Redesigning a minibinder for S-adenosyl-L-homocysteine hydrolase

The target is S-adenosyl-L-homocysteine hydrolase from Sphingomonadales.

Target sequence: MLSATPAAAQTEVESATQLRRLDMMLMVTSLRCRFGSDNFQAGYEAFKRRHAATLRTAAEQALADMTRRMGRKSAIHAFDRLSTGMANSYGLGHPQLGCAELKQAAEHLLTIDGRPALVAAANSLLDGGDGATLLAQR

Starting binder sequence: MNKKILIKLIKNSPADDEKFNKSLGEELFKLLGIKKDNPIYKKYLKKDPKKTYKQQLEEFIKELE

Predicted starting complex, target first:
Amino acid sequence: MLSATPAAAQTEVESATQLRRLDMMLMVTSLRCRFGSDNFQAGYEAFKRRHAATLRTAAEQALADMTRRMGRKSAIHAFDRLSTGMANSYGLGHPQLGCAELKQAAEHLLTIDGRPALVAAANSLLDGGDGATLLAQR
Amino acid sequence: MNKKILIKLIKNSPADDEKFNKSLGEELFKLLGIKKDNPIYKKYLKKDPKKTYKQQLEEFIKELE
Repeated sequence: MLSATPAAAQTEVESATQLRRLDMMLMVTSLRCRFGSDNFQAGYEAFKRRHAATLRTAAEQALADMTRRMGRKSAIHAFDRLSTGMANSYGLGHPQLGCAELKQAAEHLLTIDGRPALVAAANSLLDGGDGATLLAQR
Repeated sequence: MNKKILIKLIKNSPADDEKFNKSLGEELFKLLGIKKDNPIYKKYLKKDPKKTYKQQLEEFIKELE
């Protein structure tokens, strides 16, 4: 039979990568939004503190798995490509969300508990996502 | 890890986006523990009227490499 379960079928490596991308996206966009009325640098710092253990564990897991699968040199190259991709995708701002929506998203992320829920929020905000599900949770 | 994306953003940013480039440099120095009283901060993040912030930061990055 087909093995197509929805977003819940993400592997642990893919979910760890999405958490890293979420952190990078919020960091980059917070720097962009720093000089406007919707500055959310404090919100990004709170997000980092709230989810520090989850983000650290995900990063260690992703690196270990990539190193095992492709060797350390290739894993480092994949990491560099991830950074390049995030700079290209979000360096001029989030393509779907303005600073006000990103500030709200950072605030909502503080209320999320557990890695599966955080990954779902990341998926809603990345790769063409507009965060509609997350932001509707006023 | 955030160091690598900040370096990439600095290298890719438009030179005339001075506020954003300064902000990238400040975040990079925060990650590196370089505070405003450090001579490195004064050398690379105090505006040189003859350079853009992008130019100053690329000089710093070259010294890291």

Every structure here is predicted, and every binding outcome is inferred from those structures, with nothing measured.

Problem: The first trial makes the binder substitutions p.Pro14Lys and p.Lys36Glu, at loop positions with no steady contact with the target. What do they do to the predicted interaction?

Solution: They tighten it, and this variant becomes the parent, the best design so far and the base for further changes. Neither new residue makes a steady contact, so the interface does not explain the gain.

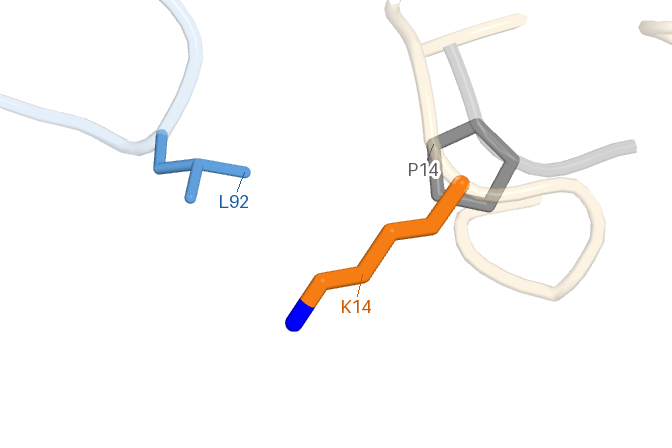
The p.Pro14Lys substitution near target Leu92, with the old side chain gray, the new one orange and the target blue. Throughout, dashed lines are the polar contacts of just the one model drawn; only those that persist from model to model count as bonds in the text.

Problem: The binder's Leu9, in helix 1, rests on target Val28 and Ala87, while its Phe20, in helix 2, lies against target Leu31 and Arg32. Does a variant with p.Leu9Phe and p.Phe20Trp retain less predicted affinity than the parent?

Solution: Yes, it retains less, and the parent stays. The variant cannot be placed reliably on the target. Both side chains remain hydrophobic but grow, so crowding is a plausible cause.

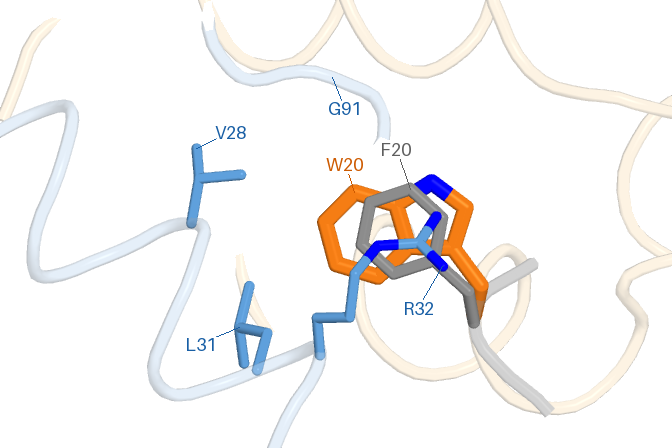
The p.Phe20Trp substitution among target Val28, Leu31, Arg32 and Gly91.

Problem: This trial combines p.Leu6Pro, p.Phe20Trp and p.Glu27Asp. Binder Leu6, in helix 1, touches target Met27. In helix 2, Phe20 and Glu27 share target Leu31, and Glu27 forms a salt bridge with target Arg34. Would ordering this variant be expected to give me a better binder?

Solution: No, a far worse one is predicted, with no dependable binding arrangement. Proline lacks the backbone hydrogen bond donor that a helix relies on and may distort helix 1, though the other substitutions could also contribute.

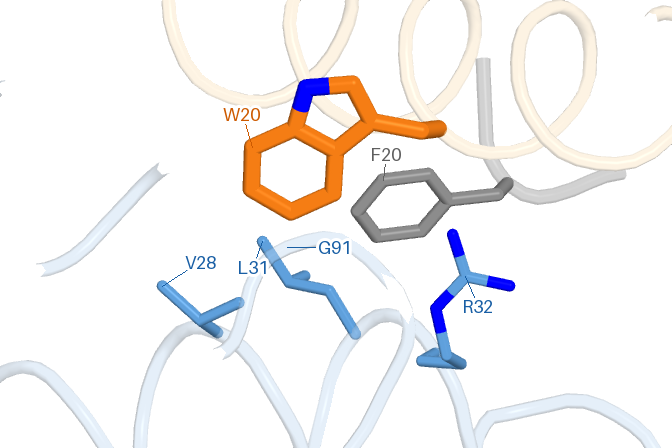
The p.Phe20Trp substitution, overlaid on the parent's pose, with target Val28, Leu31, Arg32 and Gly91.

Problem: Binder Asp17, in a loop, makes a salt bridge to target Arg32, which binder Phe20 also touches. What do p.Asp17Met and p.Phe20Trp do to the modelled interaction?

Solution: They loosen it greatly, leaving the contacts uncertain, and are dropped. Methionine cannot replace the charge pair, and tryptophan may be too bulky. Every Trp20 variant has fared worse, but none tests that substitution alone.

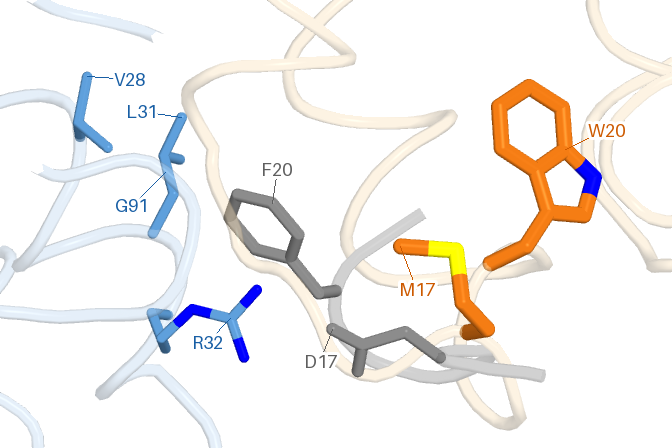
The p.Phe20Trp and p.Asp17Met substitutions, overlaid on the parent's pose, near target Val28, Leu31, Arg32 and Gly91.

Problem: Binder Lys4, in helix 1, only grazes target Asp80, and the binder's loop residue Ser13 has no steady partner. Does the variant with p.Lys4Arg and p.Ser13Asn retain less predicted affinity than the parent?

Solution: No, it holds more and becomes the parent. Arg4 lies against target Asp80 and forms a salt bridge, while Asn13 makes no steady contact. The binder also shifts: its Leu9 reaches target Asn88, its Phe20 reaches target Gly91, and its Ser23 hydrogen bonds to the backbone of target Leu31, while its Leu6 leaves target Met27. Arginine's broad charged tip may engage the aspartate better, although the two substitutions cannot be separated.

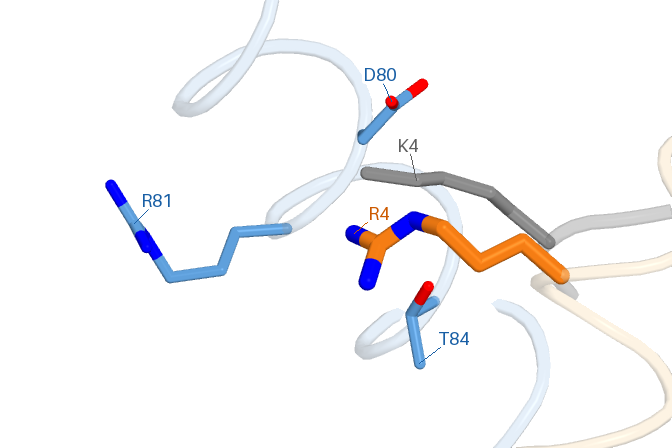
The p.Lys4Arg substitution beside target Asp80, Arg81 and Thr84.

Problem: Binder Arg4 now pairs with target Asp80, and Lys14 in the binder's loop leans on target Leu92. Would ordering p.Arg4Asn with p.Lys14Met give me a better predicted binder?

Solution: No, a much worse one, with no credible position on the target. Asparagine is short and neutral, so losing the salt bridge is a likely factor, though Met14 may matter too.

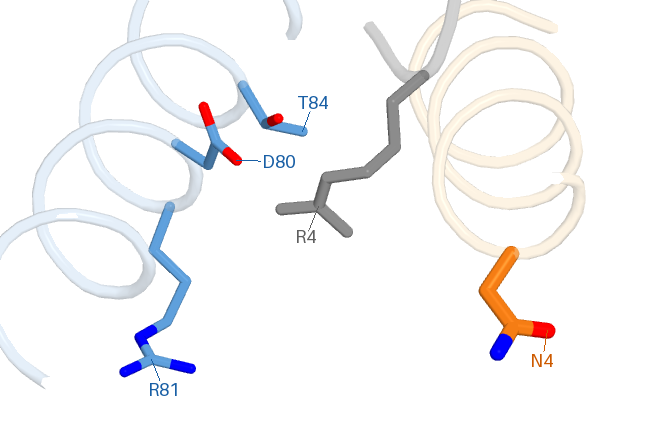
The p.Arg4Asn substitution, overlaid on the parent's pose, with target Asp80, Arg81 and Thr84.

Problem: In binder helix 2, Lys19 and Ser23 both touch target Phe35. Ser23 also meets target Arg34 and hydrogen bonds to the backbone of target Leu31. What do p.Lys19Leu and p.Ser23Ala do to the predicted interaction?

Solution: They tighten it, and both are carried forward. Leu19 keeps the contact with target Phe35, and Ala23 nestles against target Leu31 and Arg34 without the hydrogen bond. Nonpolar side chains probably suit this greasy patch, and alanine may also steady the helix.

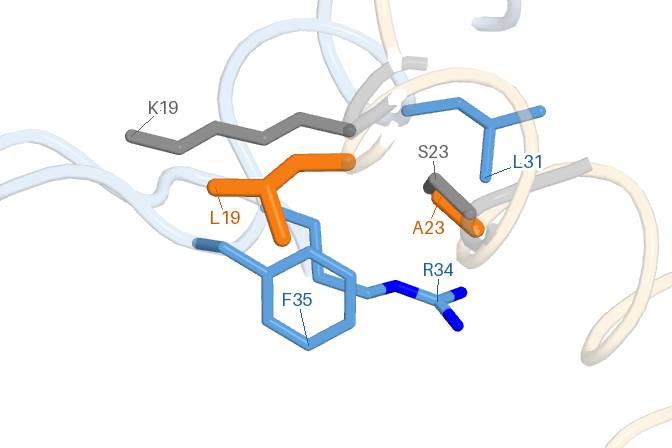
The p.Ser23Ala and p.Lys19Leu substitutions with target Leu31, Arg34 and Phe35.

Problem: Further along binder helix 2, Glu26 and Glu27 each form a salt bridge with target Arg34, and Glu27 also touches target Leu31. Does the variant with p.Glu26Arg and p.Glu27Leu retain less computed affinity than the parent?

Solution: Yes, far less, and no reliable complex emerges. Replacing an acidic pair with a net positive one probably turns attraction to target Arg34 into repulsion.

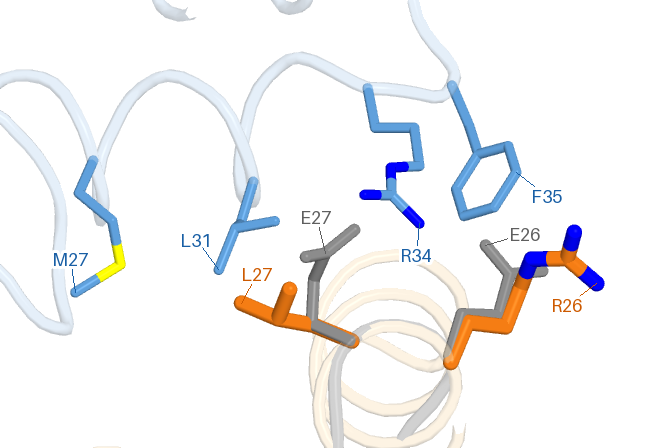
The p.Glu27Leu and p.Glu26Arg substitutions, overlaid on the parent's pose, with target Met27, Leu31, Arg34 and Phe35.

Problem: The binder's terminal Met1 touches target Met27. In helix 1, its Lys8 rests on target Thr84 and its Asn12 brushes target Asn88. Would ordering p.Met1Thr, p.Lys8Gln and p.Asn12Thr together give me a better predicted binder?

Solution: No, a roughly equivalent one, so the parent stays. Gln8 still touches target Thr84, Thr12 hydrogen bonds to target Asn88, and Thr1 has no steady contact. Binder Asn2 takes over at target Met27, while binder Phe20 loses target Gly91. The gains and losses may simply cancel.

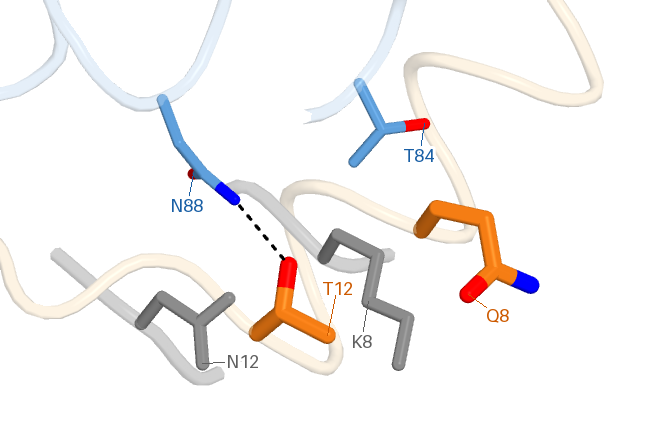
The p.Lys8Gln and p.Asn12Thr substitutions beside target Thr84 and Asn88.

Problem: Asn2, in the binder's opening loop, skims target Asp80, while its Lys3 in helix 1 and Asn21 in helix 2 have no steady target partners. What do p.Asn2Gln, p.Lys3Ala and p.Asn21His do to the modelled interaction?

Solution: They tighten it, giving a new parent. None of the new residues touches the target consistently, so the contacts leave this improvement unexplained.

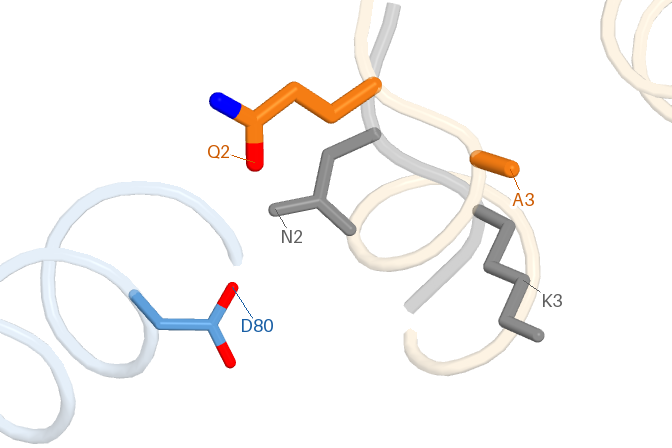
The p.Asn2Gln and p.Lys3Ala substitutions near target Asp80.

Problem: The binder's loop residue Asn13 lightly touches target Asn88, and its Ala23 sits against target Leu31 and Arg34. Does the variant with p.Asn13Leu and p.Ala23Glu retain less predicted affinity than the parent?

Solution: Yes, much less, and its placement is uncertain. Glutamate might seem a natural partner for the target's arginine, but a site that accepts serine and alanine may lack room for it. An effect of Leu13 cannot be excluded.

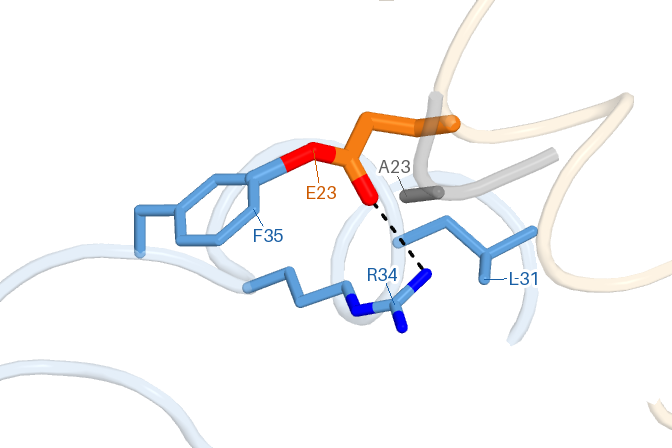
The p.Ala23Glu substitution with target Leu31, Arg34 and Phe35.

Problem: In binder helix 2, Leu24 just reaches target Leu31. Binder Glu27 lies on that leucine, pairs with target Arg34 and sits near the like charge of target Glu45. Would ordering p.Leu24Met with p.Glu27Asp give me a better predicted binder?

Solution: No, a far worse one, without a trustworthy bound structure. Aspartate keeps the charge but is one carbon shorter, which may cost the packing against target Leu31. Met24 could also disturb how the helix sits.

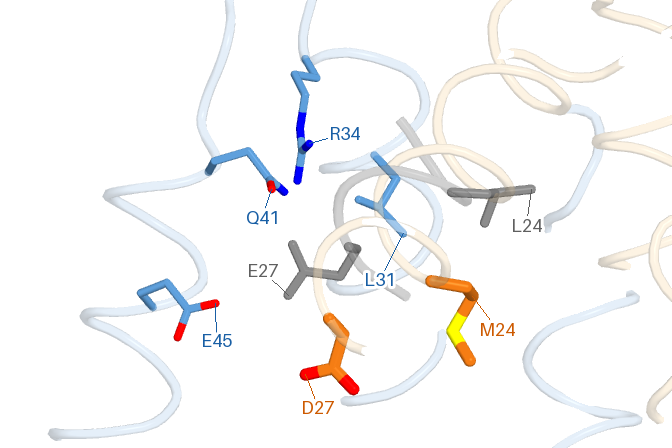
The p.Glu27Asp and p.Leu24Met substitutions, overlaid on the parent's pose, with target Leu31, Arg34, Gln41 and Glu45.

Problem: The binder's loop residue Ala15 makes glancing contact with target Arg32, Gly91 and Leu92, while its Glu27 engages target Leu31 and Arg34. What do p.Ala15Gly and p.Glu27Gln do to the predicted interaction?

Solution: Nothing notable; the interaction holds, and the parent is kept. Gly15 grazes target Leu92, and Gln27 stays on target Leu31 without the salt bridge. Binder Asn13 and Ala23 pick up target Gly91 and Phe35, respectively. The charge at position 27 thus looks dispensable, perhaps because removing it also relieves repulsion from target Glu45.

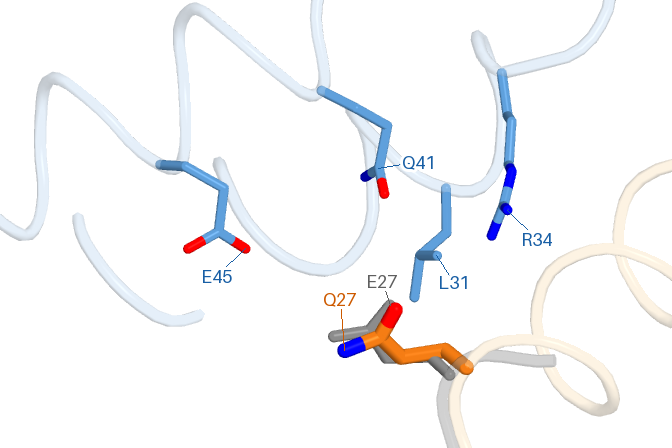
The p.Glu27Gln substitution among target Leu31, Arg34, Gln41 and Glu45.

Problem: Binder Leu9 contacts target Ala87 and Asn88. In helix 2, Phe20 fits among target Val28, Leu31, Arg32 and Gly91, and binder Lys22 lies on target Phe35. Does the variant with p.Leu9Lys, p.Phe20Met and p.Lys22Glu retain less computed affinity than the parent?

Solution: Yes, far less, with no convincing fit to the target. A charge at a packing position, the loss of an aromatic ring and a charge reversal could each be responsible.

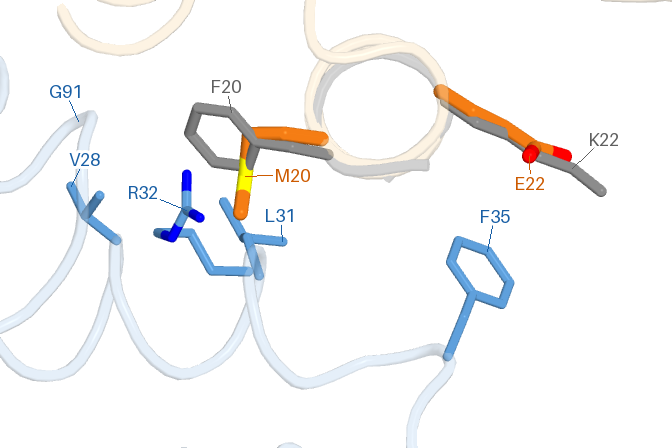
The p.Phe20Met and p.Lys22Glu substitutions, overlaid on the parent's pose, with target Val28, Leu31, Arg32, Phe35 and Gly91.

Problem: Binder Ala23 and Glu27, a helical turn apart, both engage target Leu31 and Arg34. Would ordering p.Ala23Met with p.Glu27Ile be expected to give me a better binder?

Solution: No, the prediction is a much worse binder whose contacts cannot be assigned. As with glutamate, methionine may overfill position 23, while branched, nonpolar isoleucine may be a poor match for the charged surroundings of position 27.

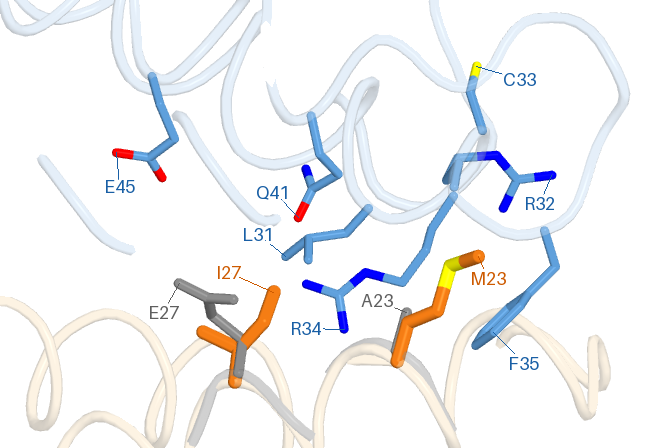
The p.Ala23Met and p.Glu27Ile substitutions, overlaid on the parent's pose, with target residues including Leu31, Arg34, Phe35 and Glu45.

Problem: Binder Met1 touches target Met27, binder Ile5 in helix 1 sits on target Met24 and Thr84, and binder Leu19 meets target Phe35. What do p.Met1Val, p.Ile5Glu and p.Leu19Ile do to the modelled interaction?

Solution: They loosen it sharply, and the parent stays. Val1 touches target Asp23, Met24 and Met27, with a backbone hydrogen bond to the aspartate. Glu5 keeps target Met24 and forms a salt bridge with target Arg20, and Ile19 stays on target Phe35. Binder Leu6 regains target Met27, but binder Leu9, Lys22 and Glu27 lose their packing against target Asn88, Phe35 and Leu31, respectively. Those losses, and the cost of putting a charge against methionine, may outweigh the new contacts.

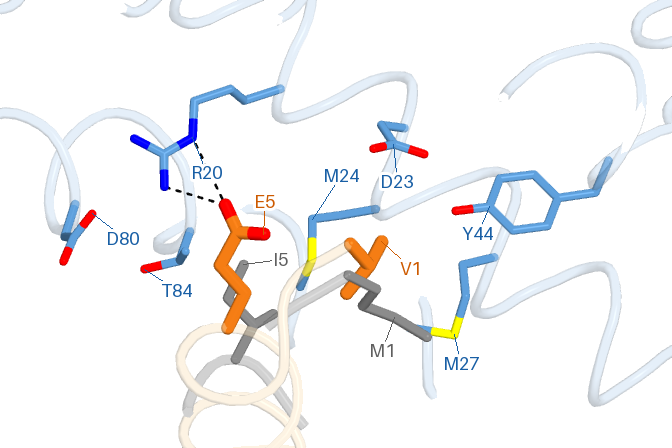
The p.Ile5Glu and p.Met1Val substitutions with target residues including Arg20, Asp23, Met24, Met27 and Thr84.

The best design overall comes from the tenth trial. It carries p.Asn2Gln, p.Lys3Ala, p.Lys4Arg, p.Ser13Asn, p.Pro14Lys, p.Lys19Leu, p.Asn21His, p.Ser23Ala and p.Lys36Glu, and is predicted to bind far better than the starting design, with a confidently modelled interface.

Final binder sequence: MQARILIKLIKNNKADDELFHKALGEELFKLLGIKEDNPIYKKYLKKDPKKTYKQQLEEFIKELE

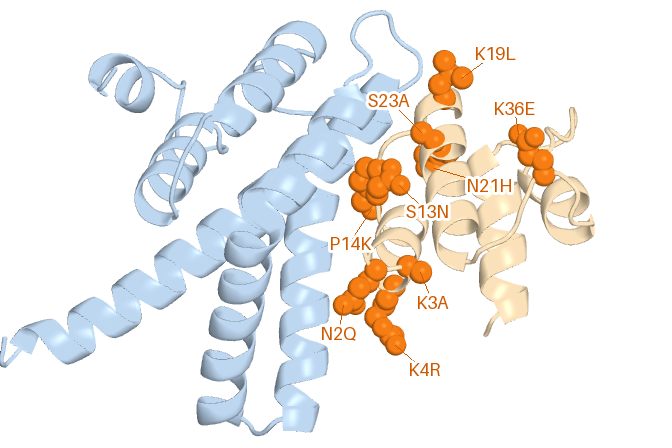
The final complex, with the target pale blue, the binder pale orange and the side chains that differ from the start as orange spheres.

The predictions favor a binder whose helix 2 covers the target's Val28, Leu31, Arg32, Arg34 and Phe35. That means phenylalanine at binder position 20, a nonpolar residue such as leucine at 19 and a small one such as alanine at 23. Glutamate at 26 pairs with target Arg34, while 27 appears to suit a long polar side chain, either glutamate or glutamine. On helix 1, they favor arginine at 4 facing target Asp80, with aliphatic residues at 5 and 9 against target Met24, Thr84, Ala87 and Asn88.

The predictions disfavor variants with proline in helix 1, charges at binder positions 5 or 9, asparagine at 4, tryptophan or methionine at 20, bulk at 23, a positive charge at 26, or a shorter or nonpolar residue at 27. Each of these was tried alongside other substitutions, so the preference at any single position remains an inference.